A binder for this site on a bacterial STAS domain-containing protein faced a mixed chemical problem. Greasy side chains lay beside carboxylates and other polar groups, across helices and an adjoining loop, so covering the former risked stripping water from the latter. Every structure and effect on binding described here was computed, not measured.

Target sequence: MSHIERKDGVVTMKPGVDIVASQCVGLKKEFLEIINSGEKKISIDLSETEMIDSSGIGLLISIRNSLANNGGGEIELIHLSDDLRQLFKVMRLDNHFTIR

Starting nanobody sequence: QVQLVESGGGLVQAGGSLRLSCAASESTFGIESVGWFRQAPGPEREFVATILLSIGYTYYRNSVKGRFTISRDNAKNTVYLQMNNMKPEDTAVYYCAASEAFSLSKVRQFAYWGQGTQVTVSS

Predicted structure:
């Protein structure tokens, strides 16, 4: 189940699920609601996300683009597993997100 | 549903080589990751090697790096594990596994599994 926390001007959203094709429609809706509410700084907590597929990568890029189009800053990704950190490095996604 | 069939296992002397094959059923549409895992008596299945099909990235357990090579033949829906300079500790049942996600090394990240093929390395 997803969770949203607002602290110090940052919205932290935890999907609570793998970011795969079956989850992408619902997750996109949640992120667009956050962006359309005017939030400018988003952190995505991947502590309960083990897997991402090609639809999931596309979703993350789409959310980043939507936030930028609404005057927001970079999207931060936190609590990635070692495998996800390696995946993002190999795909050069660490150039497009702030990975902590 | 994807079905995976391993072949190429057998008995080999230490220092020798074997090539394992993992053939998929008719279509691998939607499959992104194919990996090899192995299970010796007692311990759980351990990661050996994975290939990410869309980008060609290969990833290896440290103990097999430089000795094993994972590769694919898209025309035959087949992934191979070339195992060189084999050691007695490589003795195990080897399993091919597949995932629709960008999965690298964890058993739980792979949804489809073959039946396994025995590899035995004599000293």
């Amino acid at each position: 189940m997803s969770h949203i926390e607002r602290k110090d001007g940052v919205v932290t959203m935890k999907p609570g699920v793998d970011i795969v094709a079956s989850q992408c429609v619902g997750l996109k809706k949640e992120f667009l609601e956050i962006i359309n509410s005017g939030e400018k700084k988003i952190s995505i907590d991947l502590s309960e996300t083990e897997m991402i597929d090609s639809s999931g990568i596309g979703l993350l890029i789409s959310i980043r683009n939507s936030l930028a189009n609404n005057g927001g800053g970079e999207i931060e990704l936190i609590h990635l597993s070692d495998d996800l950190r390696q995946l993002f490095k190999v795909m050069r996604l660490d150039n497009h997100f702030t990975i902590r | 549903q994807v079905q995976l069939v391993e072949s190429g296992g057998g008995l080999v002397q230490a220092g020798g080589s074997l090539r394992l094959s993992c053939a998929a059923s008719e279509s691998t549409f939607g499959i992104e990751s194919v990996g090899w895992f192995r299970q010796a008596p007692g311990p759980e299945r351990e990661f050996v090697a994975t290939i990410l099909l869309s980008i060609g990235y290969t990833y290896y357990r440290n103990s097999v790096k430089g000795r094993f090579t994972i590769s694919r033949d898209n025309a035959k829906n087949t992934v191979y594990l070339q195992m060189n300079n084999m050691k007695p500790e490589d003795t195990a049942v080897y399993y091919c596994a597949a995932s629709e996600a960008f999965s690298l090394s964890k058993v739980r990240q792979f949804a489809y599994w073959g039946q396994g093929t025995q590899v035995t390395v004599s000293s």

Residues are numbered sequentially along each chain, not by an antibody scheme. The nanobody initially engaged mainly through CDR3, whose Phe102 lay among the target's Asp53, Ser54, Ile57, Leu87 and Met91. Each variant was made from the best design so far, called the parent, and compared with it. All replacements were in the nanobody.

## Variant 1: positions 52 and 99

Replacing Leu52 with Ile in CDR2 and Ser99 with Asn in CDR3 was predicted to diminish binding greatly. Ile52 gave up a faint contact with the target's Leu87, while Asn99, like the serine, only grazed the target's Met51. Such small changes did not explain the penalty, and the starting design remained the parent.

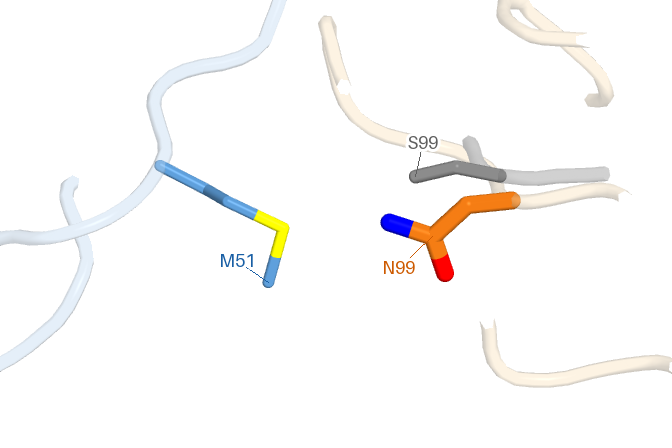
Ser99 to Asn near the target's Met51, with the old side chain gray, the new one orange and target residues blue. Dashes in these pictures mark polar contacts in a single prediction; the text counts only contacts that most of the models share.

## Variant 2: positions 100 and 102

Glu100 to Thr with Phe102 to Ile was predicted to diminish binding sharply. No reliable pose emerged. Glu100 had been peripheral, but Phe102 had combined extensive packing with a backbone-to-backbone hydrogen bond to the target's Ile52. Isoleucine, branched close to its backbone, may have suited that arrangement poorly.

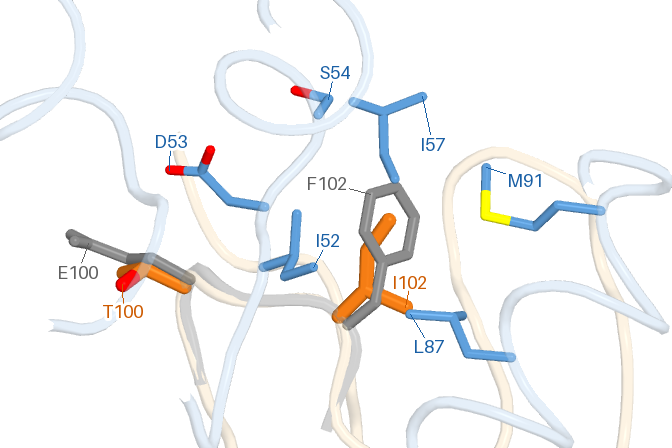
Phe102 to Ile and Glu100 to Thr, with the target's Ile52, Asp53, Leu87 and Met91.

## Variant 3: positions 105 and 109

Ser105 to Thr and Gln109 to Asn were together predicted to boost binding. Thr105 kept both backbone and side-chain hydrogen bonds to the target's Asp83 and added packing, plausibly through its extra methyl group. Asn109 still rested on the target's Met51, and the nanobody's Tyr59 now met the target's Gln86. Neither replacement could be credited alone; both entered the new parent.

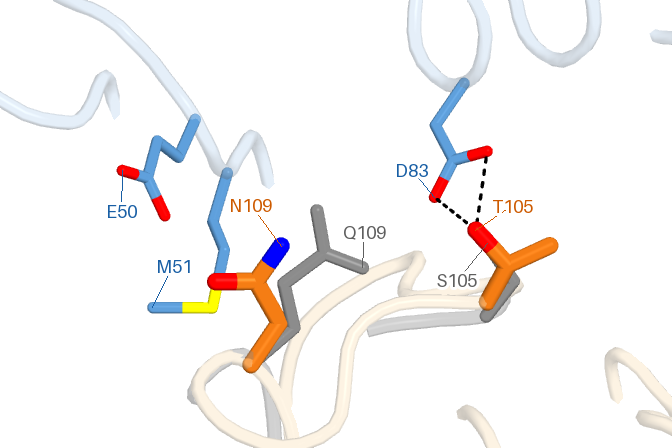
Ser105 to Thr and Gln109 to Asn, with the target's Glu50, Met51 and Asp83.

## Variant 4: positions 104 and 109

Leu104 to Arg and Asn109 to Arg were predicted to diminish binding severely, leaving the pose uncertain. Leu104 had packed against the target's Asp83 and Gln86, and Asn109 against its Met51. Although nearby carboxylates offered charge partners, two long cations may have been hard to accommodate.

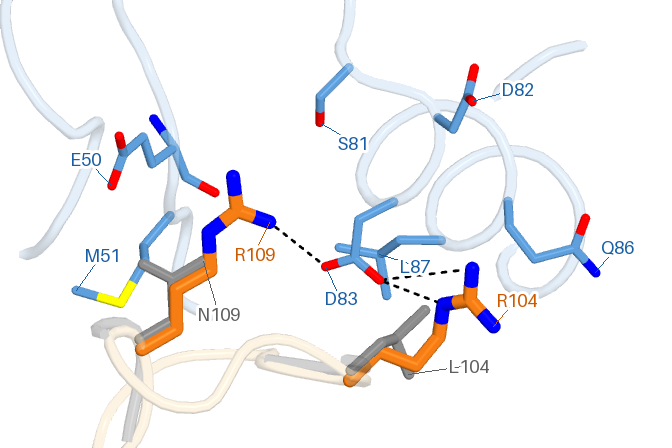
Leu104 to Arg and Asn109 to Arg, with the target's Glu50, Met51, Asp83 and Gln86.

## Variant 5: positions 103 and 108

With Ser103 to Leu and Arg108 to Ile, the prediction was for greatly diminished binding. Leu103 packed more fully on the target's Met51, but Ile108 could not replace the arginine's salt bridge to the target's Glu50. The nanobody's Tyr59 also left the target's Gln86. The added hydrophobic contact apparently did not repay these losses.

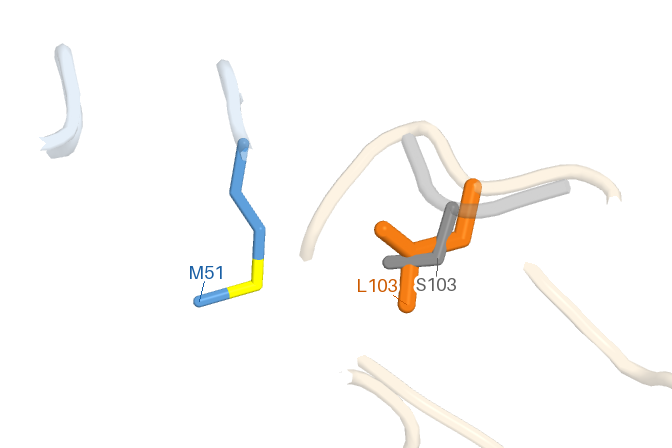
Ser103 to Leu beside the target's Met51.

## Variant 6: positions 103 and 105

Ser103 to Arg, combined with Thr105 back to Ser, was predicted to diminish binding steeply. Arg103 hydrogen-bonded to the backbone of the target's Glu50, and the nanobody's CDR1 residue Glu32 reached the target's Asp53 and Ser54. However, position 105 lost its hold on the target's Asp83, and both CDR2 tyrosines, 57 and 59, released the target's Gln86. Serine had bonded to Asp83 in the starting design, suggesting that the arginine had shifted the pose.

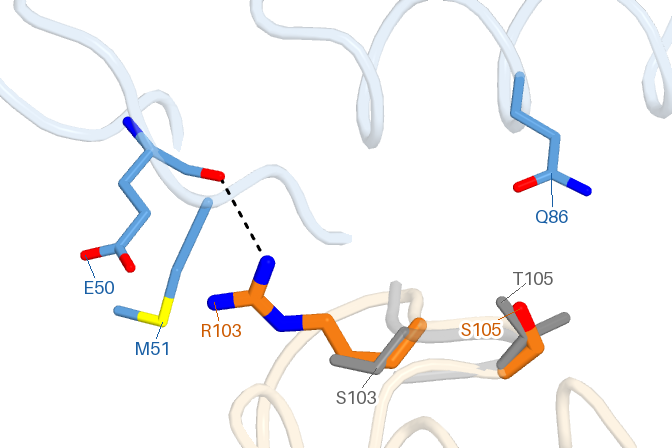
Thr105 to Ser and Ser103 to Arg, with the target's Glu50, Met51 and Gln86 and the old binder laid onto the new pose.

## Variant 7: positions 57 and 102

Binding was predicted to diminish greatly after Tyr57 to Ile and Phe102 to Ser. The complex could not be placed with confidence. Isoleucine lacked the hydroxyl that had bonded to the target's Gln86, and serine was probably too small and polar to cover the target's Leu87 and Met91.

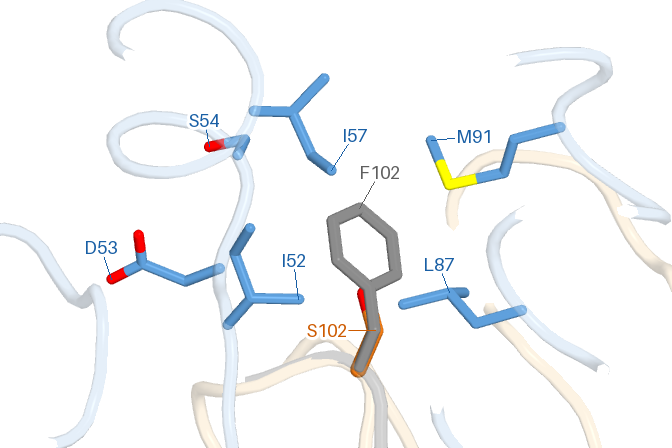
Phe102 to Ser near the target's Ile52, Leu87 and Met91, with the variant laid onto the parent's pose.

## Variant 8: positions 101 and 106

Ala101 to Phe with Lys106 to Asn was predicted to diminish binding drastically, and gave no dependable pose. Ala101 had sat against the target's Met51 and Asp53, where a phenyl ring may not have fitted. The other replacement removed a positive charge at the edge of the target's Asp83.

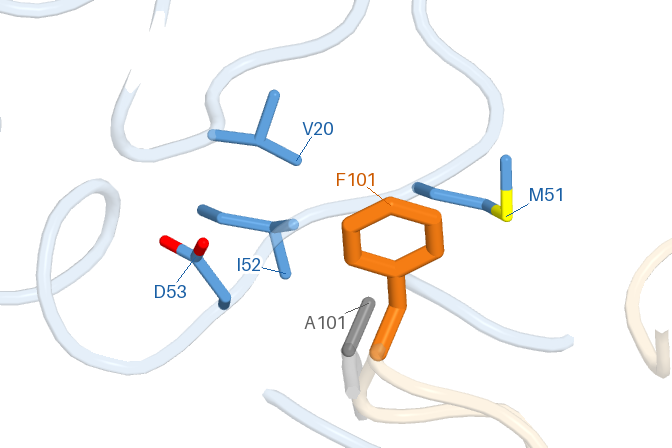
Ala101 to Phe, with the target's Val20, Met51, Ile52 and Asp53.

## Variant 9: positions 57 and 59

Tyr57 to Thr and Tyr59 to Thr were predicted to diminish binding. Thr57 still packed on the target's Val90 but made no hydrogen bond to its Gln86, which Thr59 scarcely reached. The shorter side chains seemed to leave that glutamine poorly covered.

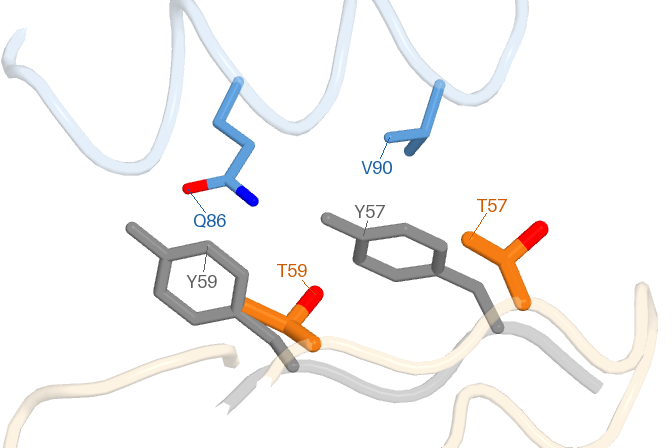
Tyr57 to Thr and Tyr59 to Thr, facing the target's Gln86 and Val90.

## Variant 10: positions 102 and 103

Phe102 to Leu and Ser103 to Arg were predicted to diminish binding substantially. Leu102 kept the backbone bond to the target's Ile52 but missed its Met91. Arg103 formed a salt bridge with the target's Glu50, while the nanobody's Glu32 approached the like-charged target Asp53. As in variant 6, both CDR2 tyrosines lost the target's Gln86, casting suspicion on the shared arginine.

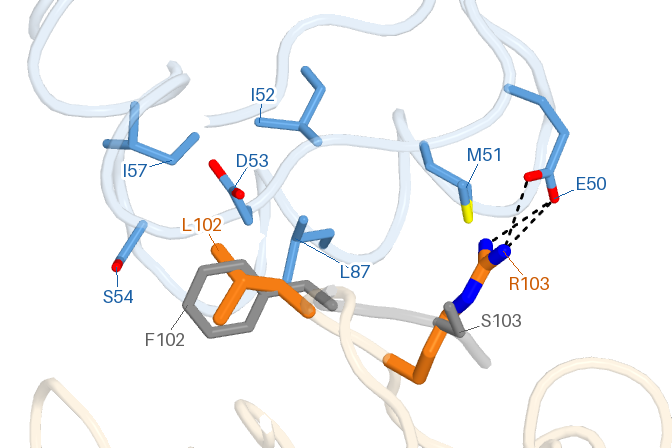
Phe102 to Leu and Ser103 to Arg, with the target's Glu50, Met51, Ile52 and Leu87.

## Variant 11: positions 57 and 104

For Tyr57 to Leu with Leu104 to Phe, binding was predicted to diminish greatly. Leu57 packed on the target's Gln86 and Val90 without hydrogen bonding. Phe104 settled against the target's Asp83, Leu84 and Leu87, and the nanobody's Thr105 lost its bonds to Asp83. The bulkier ring may have pushed its neighbor out of position.

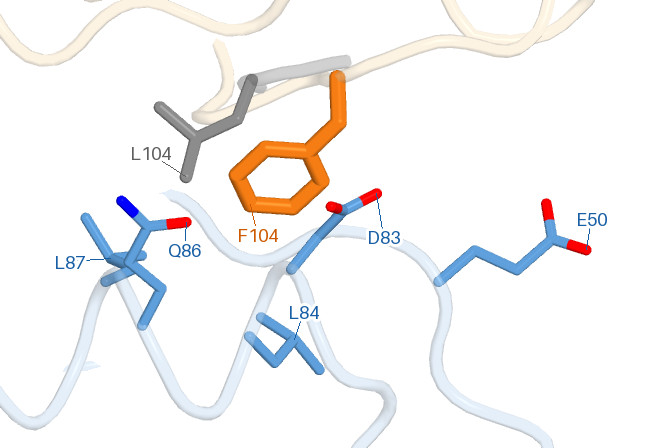
Leu104 to Phe among the target's Asp83, Leu84, Gln86 and Leu87.

## Variant 12: positions 57 and 59

Tyr57 to Thr with Tyr59 to Leu was predicted to leave binding essentially unchanged, and the parent was retained. Thr57 again kept only its packing on the target's Val90, but Leu59 maintained contact with the target's Gln86. Only position 59 distinguished this design from variant 9, so leucine served better than threonine there, probably through its longer reach.

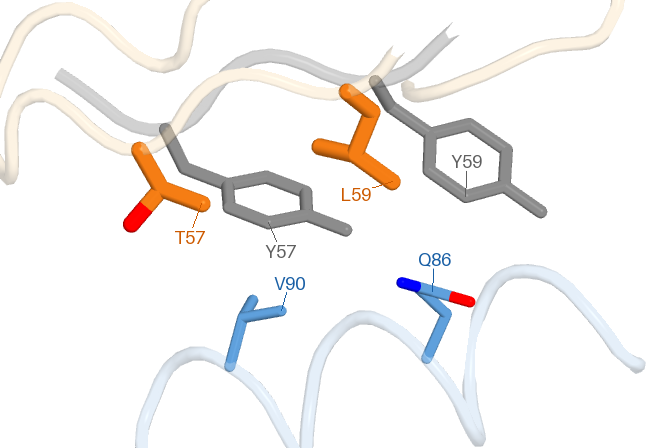
Tyr57 to Thr and Tyr59 to Leu, facing the target's Gln86 and Val90.

## Variant 13: positions 104 and 105

Leu104 to Pro and Thr105 to Ala were predicted to diminish binding severely. No convincing complex formed in the model. Alanine lacked the hydroxyl that had engaged the target's Asp83, and proline may have distorted the adjacent nanobody backbone, which had also bonded to that residue.

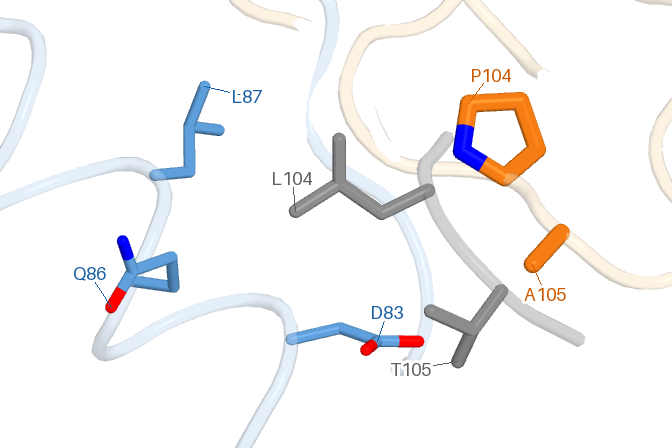
Leu104 to Pro and Thr105 to Ala, with the target's Asp83, Gln86 and Leu87.

## Variant 14: positions 100 and 102

Glu100 to Arg together with Phe102 to Leu was predicted to boost binding. Leu102 preserved the backbone bond to the target's Ile52 and packed on its Asp53, Leu87 and Met91. Arg100 only brushed Asp53, but the charge reversal may have eased repulsion as the nanobody's Glu32 moved in to hydrogen-bond with the target's Ser54. Glu32 had made those bonds in variant 6 too, so they alone did not ensure a gain. Both replacements were carried into the new parent.

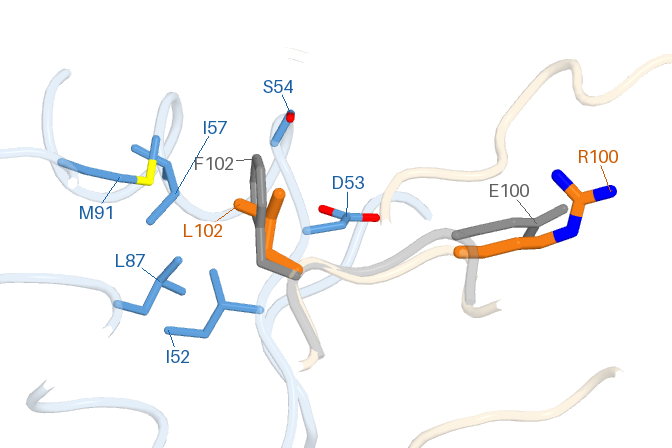
Phe102 to Leu and Glu100 to Arg, with the target's Ile52, Asp53, Leu87 and Met91.

## Variant 15: positions 101 and 104

Ala101 to Phe and Leu104 to Tyr were predicted to diminish binding sharply, with no trustworthy pose. Rings replaced smaller groups that had packed on the target's Met51 and Asp53 and on its Gln86, respectively. Together with variants 8 and 11, this suggested limited room at both positions.

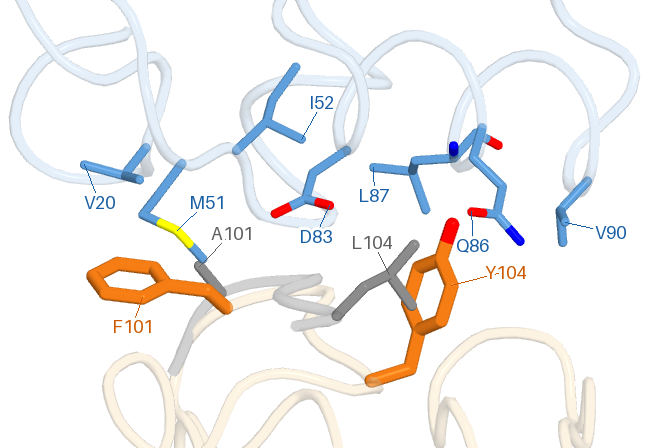
Ala101 to Phe and Leu104 to Tyr, with the target's Met51, Ile52, Asp83 and Gln86.

## Variant 16: positions 106 and 109

Greatly diminished binding was predicted for Lys106 to Ile with Asn109 to Ser. Both new residues kept their respective target partners, Asp83 and Met51, although the nanobody's Ala101 left the target's Asp53. Removing a cation beside Asp83 may have mattered, but the contacts did not account for so large an effect.

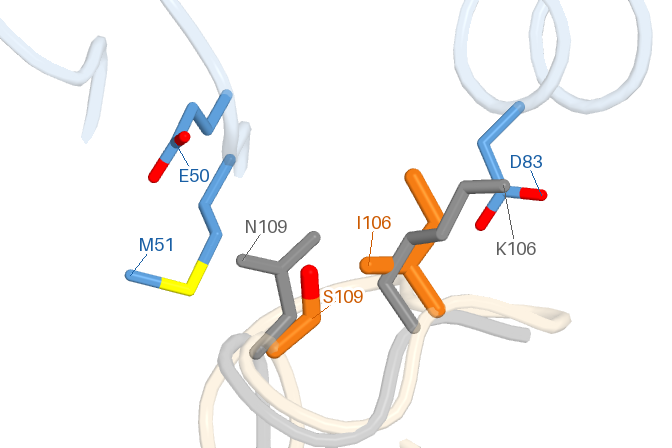
Lys106 to Ile and Asn109 to Ser, with the target's Glu50, Met51 and Asp83.

## Variant 17: positions 103 and 105

Ser103 to Ile and Thr105 to Ala were predicted to diminish binding. Ile103 gained packing on the target's Met51, but Ala105 no longer held the target's Asp83, and the nanobody's Tyr57 lost its bond to the target's Gln86. Extra nonpolar contact again appeared a poor exchange for polar pairing.

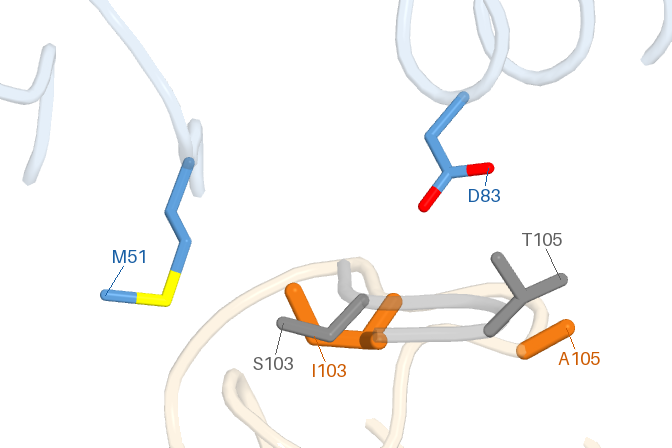
Ser103 to Ile and Thr105 to Ala, with the target's Met51 and Asp83.

## Variant 18: positions 57 and 103

The pairing of Tyr57 to Phe with Ser103 to Asn was predicted to diminish binding. Phe57 stayed on the target's Val90 but had no hydroxyl for its Gln86, while Asn103 packed on the target's Met51. Since variant 12 had tolerated losing that hydrogen bond, enlarging position 103 may have shared the blame.

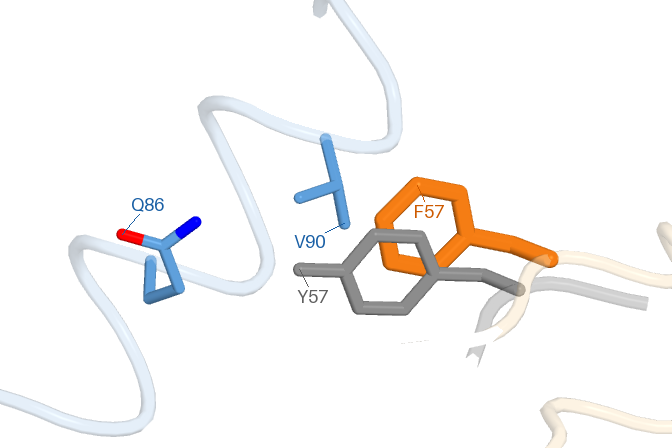
Tyr57 to Phe beside the target's Gln86 and Val90.

## What the predictions favored

Variant 14 was the best design overall, carrying Glu100 to Arg, Phe102 to Leu, Ser105 to Thr and Gln109 to Asn. It had a confidently modelled interface and was predicted to boost binding greatly over the start.

Final nanobody sequence: QVQLVESGGGLVQAGGSLRLSCAASESTFGIESVGWFRQAPGPEREFVATILLSIGYTYYRNSVKGRFTISRDNAKNTVYLQMNNMKPEDTAVYYCAASRALSLTKVRNFAYWGQGTQVTVSS

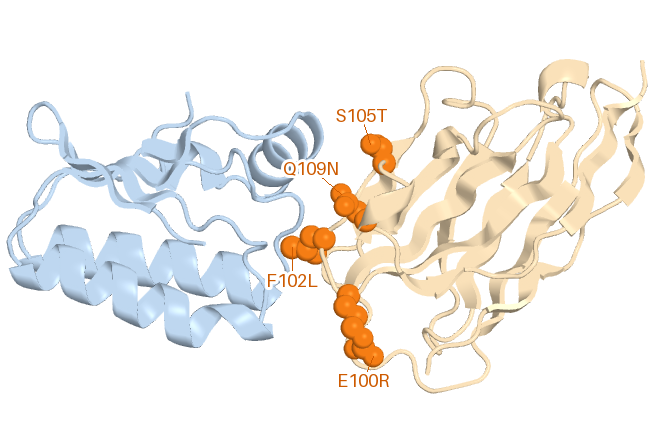
The final complex, with the target pale blue, the nanobody pale orange and side chains differing from the start as orange spheres.

The predictions favored leucine or phenylalanine at nanobody position 102, covering the target's Leu87 and Met91 while the backbone paired with its Ile52. The target's Asp83 was best met by the hydroxyl and backbone of Thr105, with Lys106 alongside. Its Gln86 and Val90 suited packing from nanobody positions 57, 59 and 104, with tyrosine or leucine at 59 and leucine at 104. Along the target's loop, the favored design placed compact Ala101 and Asn109 against Met51, with Arg100 near Asp53 and Glu32 bonded to the adjoining Ser54.

Because replacements came in pairs, the cautions remained inferences. The predictions argued against aromatic rings at 101 or 104, arginine or proline at 104, isoleucine or serine at 102, and anything larger than serine at 103. Above all, they disfavored adding contacts at the expense of the hydrogen bonds to the target's Asp83.